# Designing a minibinder for an arsenate reductase like protein

The binder covers a patch of loops and helices on the arsenate reductase like protein of Spirochaeta thermophila. This surface mixes prolines and leucines with acidic and basic side chains.

Target sequence: MVCIWRCEVNIIVYGTRKCRNTQKAIRFFKERRIPVQFFDLTERPFSPGEARKIAQALGNDVIDTESRLYRERLAFMEVSLEELLLEHPGALRTPVVREGTRITAGYVPEVWSSWFS

Starting binder, 92 residues: GMTYEELVEEYLERREKFFEKLEQKELIEDPEERKEYVESYYYSTRGFLRQIKWDVEALVKKNPDSEEVKKIGKIMMEAIQEDFEKLEKIKQ

All structures and binding outcomes here are computed, not measured. Each round makes replacements in the incumbent, the best binder so far. Residues belong to the binder's second helix unless identified otherwise.

## Round 1

Problem: Do Glu36 to Arg and Arg46 to Tyr affect binding at all?

Solution: Yes, predicted binding weakens greatly. Glu36 lies against target Ser47 and Pro48, and Arg46 forms a salt bridge with target Glu87. The variant cannot be placed reliably, and neither replacement can be singled out.

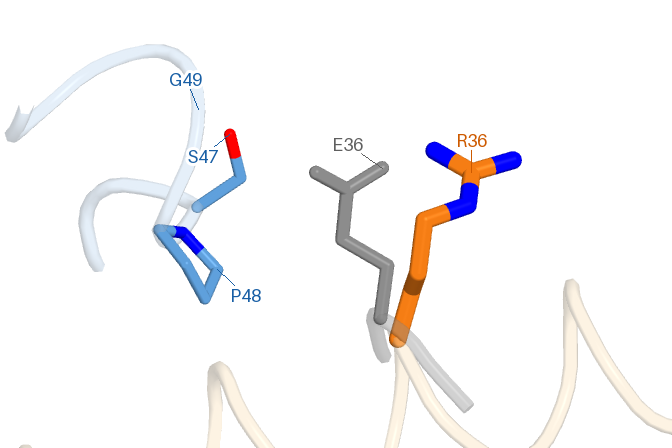
Glu36 to Arg, overlaid on the incumbent's pose near target Ser47 and Pro48, with the old side chain gray, the new orange and target residues blue. Each close-up shows one of several predicted models, with close polar atoms joined by dashes; some don't hold up in repeat predictions, and the text doesn't count them.

## Round 2

Problem: Does Gly47 to Arg change how the design binds?

Solution: It seems to: modelled binding weakens sharply. Gly47 grazes target Glu87 and His88. Arginine leaves no dependable binding arrangement, perhaps because there is no room for a side chain.

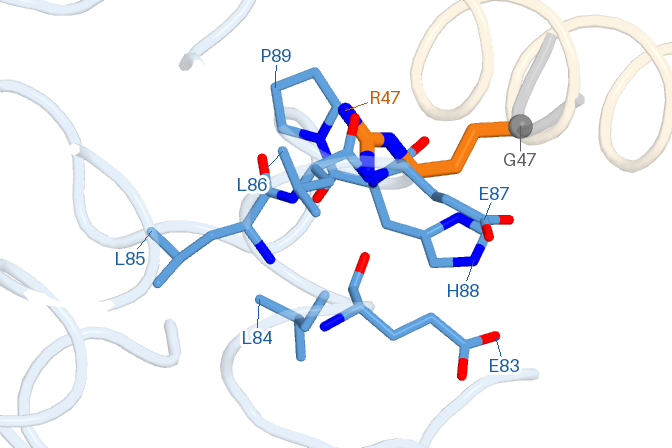
Gly47 to Arg, overlaid on the incumbent's pose near target Glu87 and His88.

## Round 3

Problem: Could Ser40 to Ile boost binding?

Solution: No, it is predicted to reduce it. Serine hydrogen-bonds to the backbone of target Phe46. Isoleucine, lacking a hydroxyl, instead rests against target Pro45 and Ser47, apparently a poor exchange.

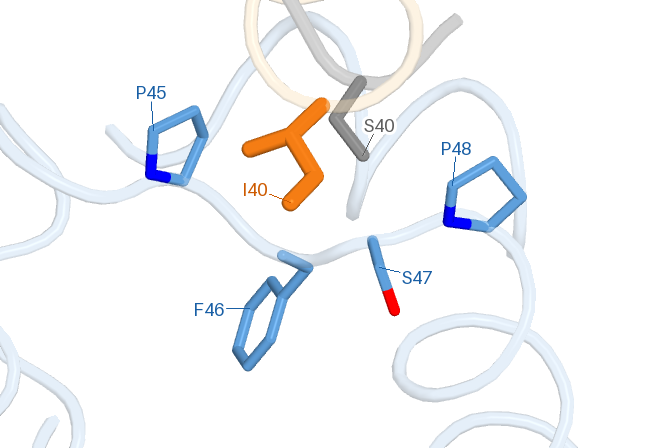
Ser40 to Ile beside target Pro45, Phe46 and Ser47.

## Round 4

Problem: Is binding tighter, looser or the same with Glu39 to Asn?

Solution: Looser, in the prediction. Glutamate lies against target Pro48, which the shorter asparagine hardly reaches, so lost packing may be the cause.

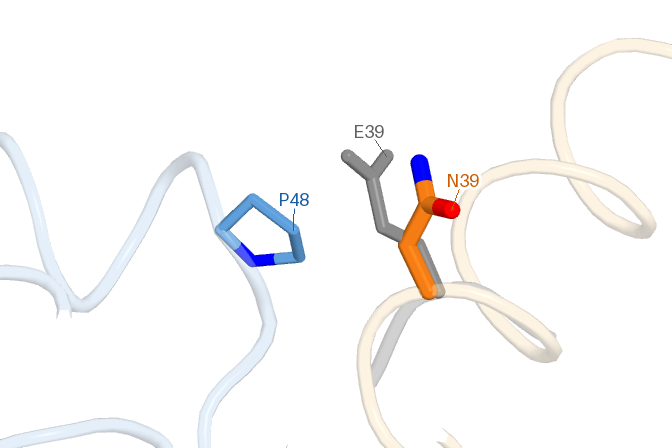
Glu39 to Asn beside target Pro48.

## Round 5

Problem: What do Glu39 to Leu, Tyr43 to Leu, Gln51 to Met and Trp54 to Tyr do to affinity?

Solution: They greatly reduce predicted affinity. Trp54's broad ring contacts target Leu69, Arg73, Met77 and His88, whereas tyrosine meets target Arg68 and Glu72. Met51 loses target Leu69, Leu39 only brushes target Pro48, and Leu43 keeps target Leu86 and Glu87. Several losses may add up.

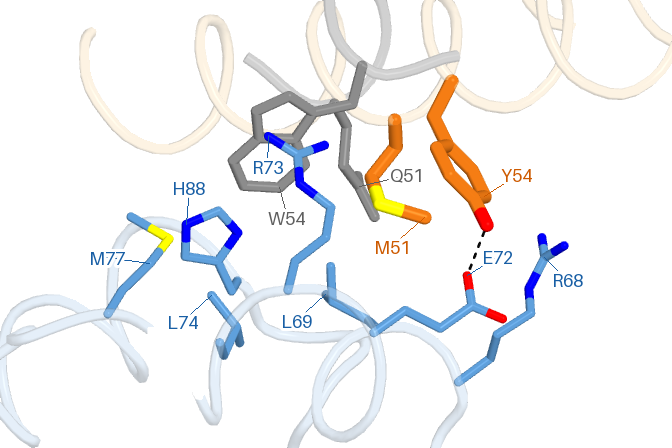
Trp54 to Tyr and Gln51 to Met near target Arg68, Leu69, Arg73 and Met77.

## Round 6

Problem: How do Ser44 to Leu and Lys71 to Glu affect recognition of the target?

Solution: Predicted recognition improves, and both enter the incumbent. Leu44 keeps serine's contact with target Pro45 and adds target Pro89, plausibly filling nonpolar space between the rings. Position 71, in the third helix, has no lasting contact before or after, though its contribution cannot be separated.

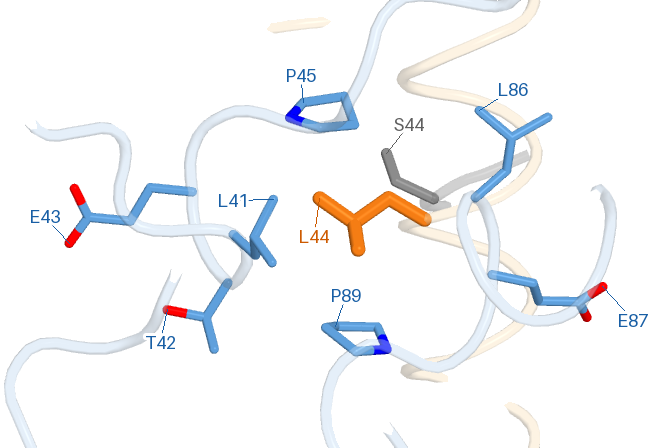
Ser44 to Leu beside target Pro45 and Pro89.

## Round 7

Problem: Do Glu36 to Ser, Glu39 to Val, Tyr41 to Arg and Glu57 to Val do anything to binding?

Solution: Yes, computed binding weakens. Tyr41 rests on target Pro45 and hydrogen-bonds to the target backbone at Glu43. Arginine trades both for a bond to target Thr42's backbone, possibly at a cost. Val39 retains target Pro48, while Ser36 and Val57 make no stable contact.

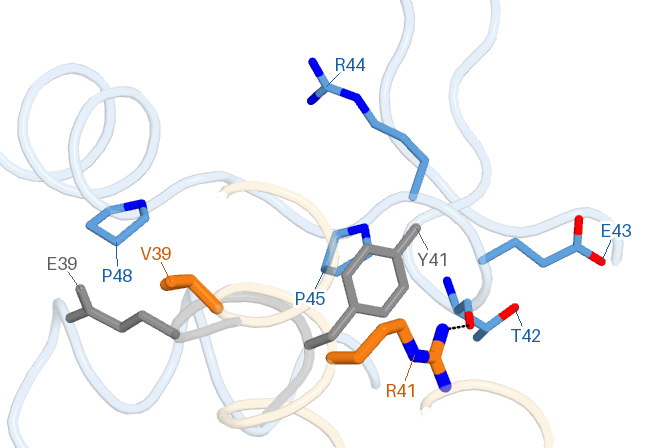
Tyr41 to Arg and Glu39 to Val near target Thr42, Glu43, Pro45 and Pro48.

## Round 8

Problem: Does Gly47 to Ala affect binding?

Solution: It seems to: predicted binding falls steeply, with no reliable placement on the target. Even a methyl group appears too large where glycine approaches target Glu87 and His88.

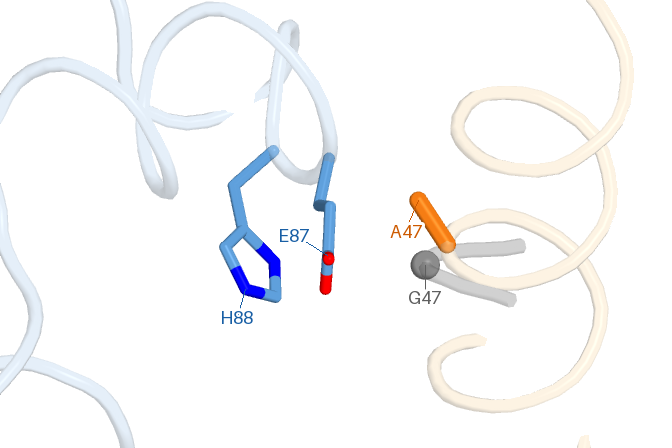
Gly47 to Ala beside target Glu87 and His88.

## Round 9

Problem: Could Glu36 to Gln and Tyr41 to Leu strengthen binding?

Solution: No, expected binding is far weaker. Leu41 cannot make tyrosine's hydrogen bond to target Glu43 and scarcely meets target Pro45. Gln36 loses a faint contact with target Pro48. The missing tyrosine is a plausible cause, but is not isolated.

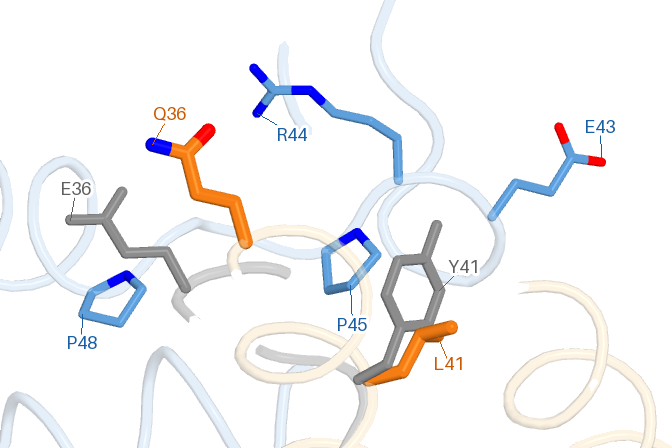
Tyr41 to Leu and Glu36 to Gln near target Glu43, Pro45 and Pro48.

## Round 10

Problem: What is the verdict on Tyr43 to Ala with Arg46 to Asn: tighter, looser or the same?

Solution: About the same in the prediction, so the incumbent stays. Ala43 keeps target Leu86 but loses target Glu87. Asn46 exchanges salt bridges to target Glu83 and Glu87 for a hydrogen bond to the latter. Neither the ring nor the charge seems essential.

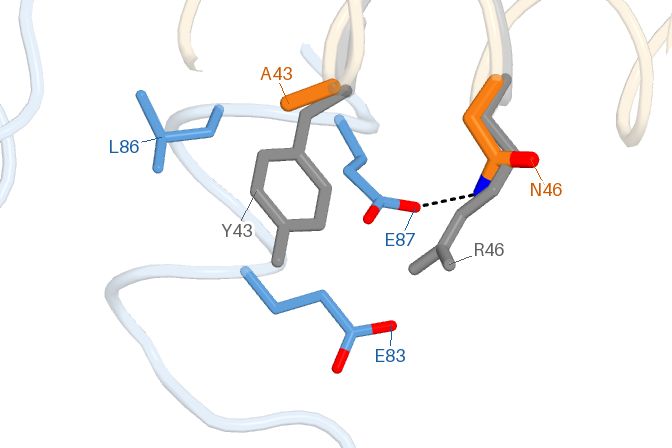
Tyr43 to Ala and Arg46 to Asn near target Glu83, Leu86 and Glu87.

## Round 11

Problem: What happens to affinity with Phe18 to Tyr, Tyr43 to Trp, Arg46 to His and Glu57 to Arg?

Solution: Modelled affinity drops greatly, and the binder shifts position. Trp43 still meets target Leu86 and Glu87, and His46 hydrogen-bonds to the latter. Position 18, in the first helix, still grazes target Thr42, and Arg57 has no regular partner. Tryptophan's bulk might force the shift, but the contacts do not settle this.

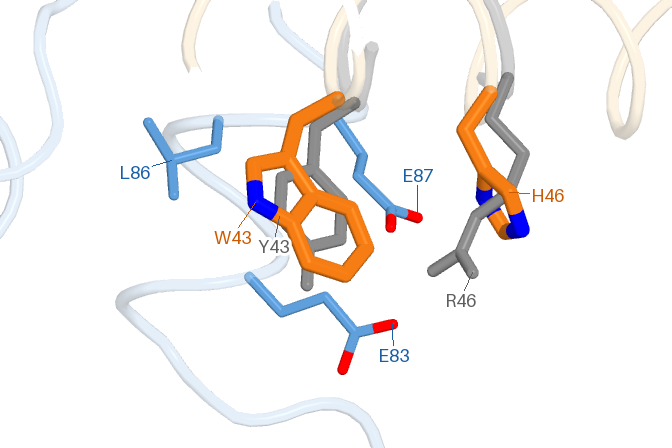
Tyr43 to Trp and Arg46 to His near target Glu83, Leu86 and Glu87.

## Round 12

Problem: How does recognition respond to Ser40 to Met, Tyr41 to Asn, Thr45 to Val and Gly47 to Arg?

Solution: Predicted recognition suffers badly, and no credible complex emerges. Thr45 has no stable contact to lose, but Ser40 and Tyr41 both bond to the target backbone. Arg47, already damaging alone, could account for the result.

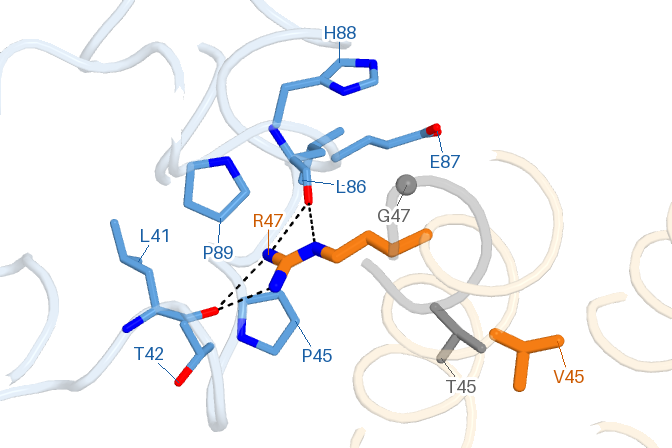
Gly47 to Arg and Thr45 to Val near target Pro45, Glu87 and His88.

## Round 13

Problem: Do Arg14 to Thr and Leu44 to Glu alter binding at all?

Solution: Yes, computed binding is much weaker, and the binder's placement becomes uncertain. Arg14, in the first helix, only skims target Thr42. The likelier problem is a charge where leucine meets the nonpolar target Pro45 and Pro89.

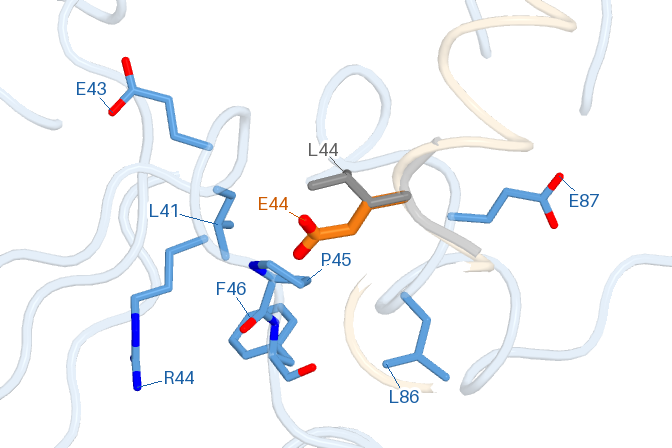
Leu44 to Glu, overlaid on the incumbent's pose near target Leu41, Pro45 and Leu86.

## Round 14

Problem: Do Glu36 to Lys and Leu44 to Val influence binding?

Solution: They seem to: predicted binding weakens greatly. The shorter valine keeps target Pro45 but misses target Pro89, and Lys36 loses the light touch on target Pro48. Ser40's hydrogen bond to the target also disappears. Either replacement could contribute.

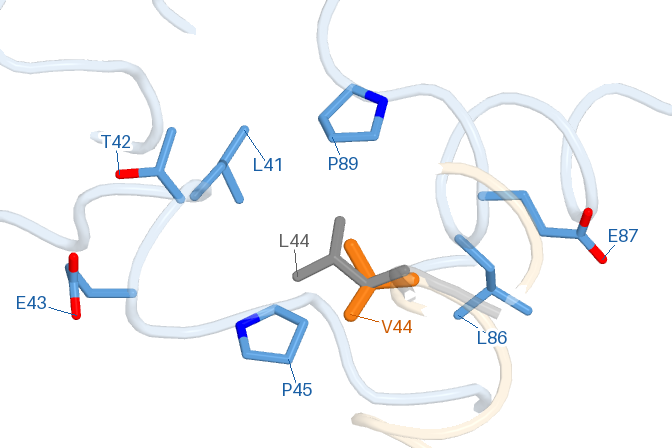
Leu44 to Val beside target Pro45 and Pro89.

## Round 15

Problem: Could Glu36 to Asp boost binding?

Solution: Yes, it is predicted to, and Asp36 joins the incumbent. Glutamate by now only brushes target Pro48, while aspartate settles against it. With charge unchanged, a better fit of the shorter side chain is the likely reason.

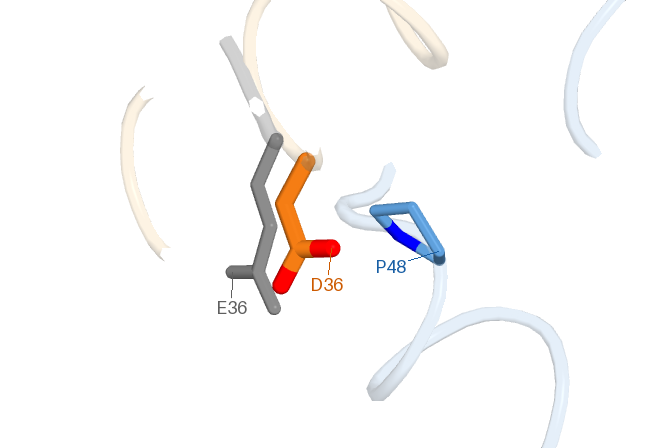
Glu36 to Asp beside target Pro48.

## Round 16

Problem: Do Asp36 to Leu and Tyr41 to Trp leave binding tighter, looser or the same?

Solution: Looser, as modelled. Leu36 loses target Pro48. Trp41 spreads over target Glu43, Arg44 and Pro45 without tyrosine's hydrogen bond, and the wider packing apparently fails to offset these losses.

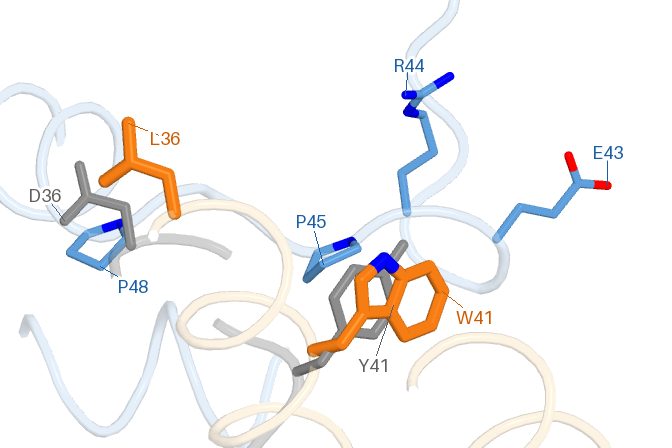
Tyr41 to Trp and Asp36 to Leu near target Glu43, Arg44, Pro45 and Pro48.

## Round 17

Problem: What do Phe18 to Leu, Arg34 to Lys, Gln51 to Glu and Ile75 to Leu do to affinity?

Solution: They raise predicted affinity, and all four are kept. Glu51 retains target Leu69 and adds packing and a hydrogen bond with target His88, a suitable partner for a carboxylate. Leu18 still grazes target Thr42, while positions 34 and 75 (third helix) make no lasting contact. Glu51 offers the clearest explanation, but is not tested alone.

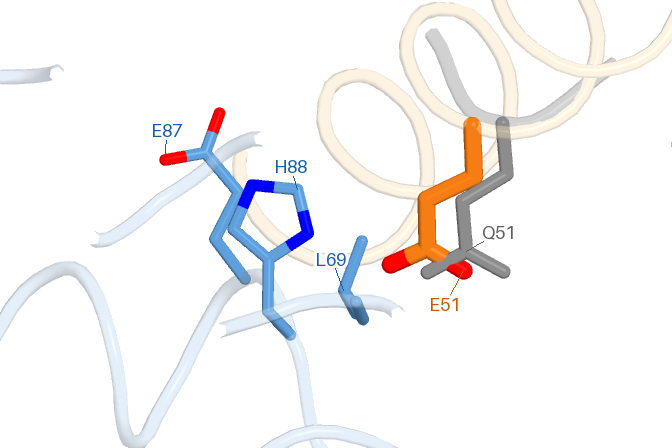
Gln51 to Glu beside target Leu69 and His88.

## What this target wants

The best design comes from round 17 and is predicted to bind far better than the start. It carries Leu18, Lys34, Asp36, Leu44, Glu51, Glu71 and Leu75.

Final sequence: GMTYEELVEEYLERREKLFEKLEQKELIEDPEEKKDYVESYYYLTRGFLREIKWDVEALVKKNPDSEEVKEIGKLMMEAIQEDFEKLEKIKQ

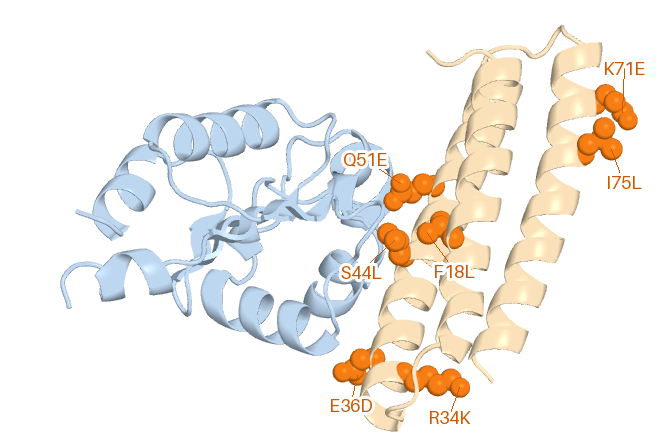
The final complex, with the target pale blue, the binder pale orange and side chains that differ from the start as orange spheres.

The predictions favor a helix fitted closely to the target's prolines: nonpolar Leu44 reaching target Pro45 and Pro89, with short Asp36 and longer Glu39 against target Pro48. They also favor hydroxyl-bearing Ser40 and Tyr41 for bonds to the target backbone, and Glu51 and a broad Trp54 ring at target Leu69 and His88. Evidence for positions 41, 44, 51 and 54 comes only from combined replacements.

Positions 43 and 46 tolerate smaller residues in the modelled complex, but position 47 appears to need glycine. The predictions argue against any side chain there, against nonpolar replacements for Ser40 and, less certainly, against swapping Leu44 for something shorter or charged.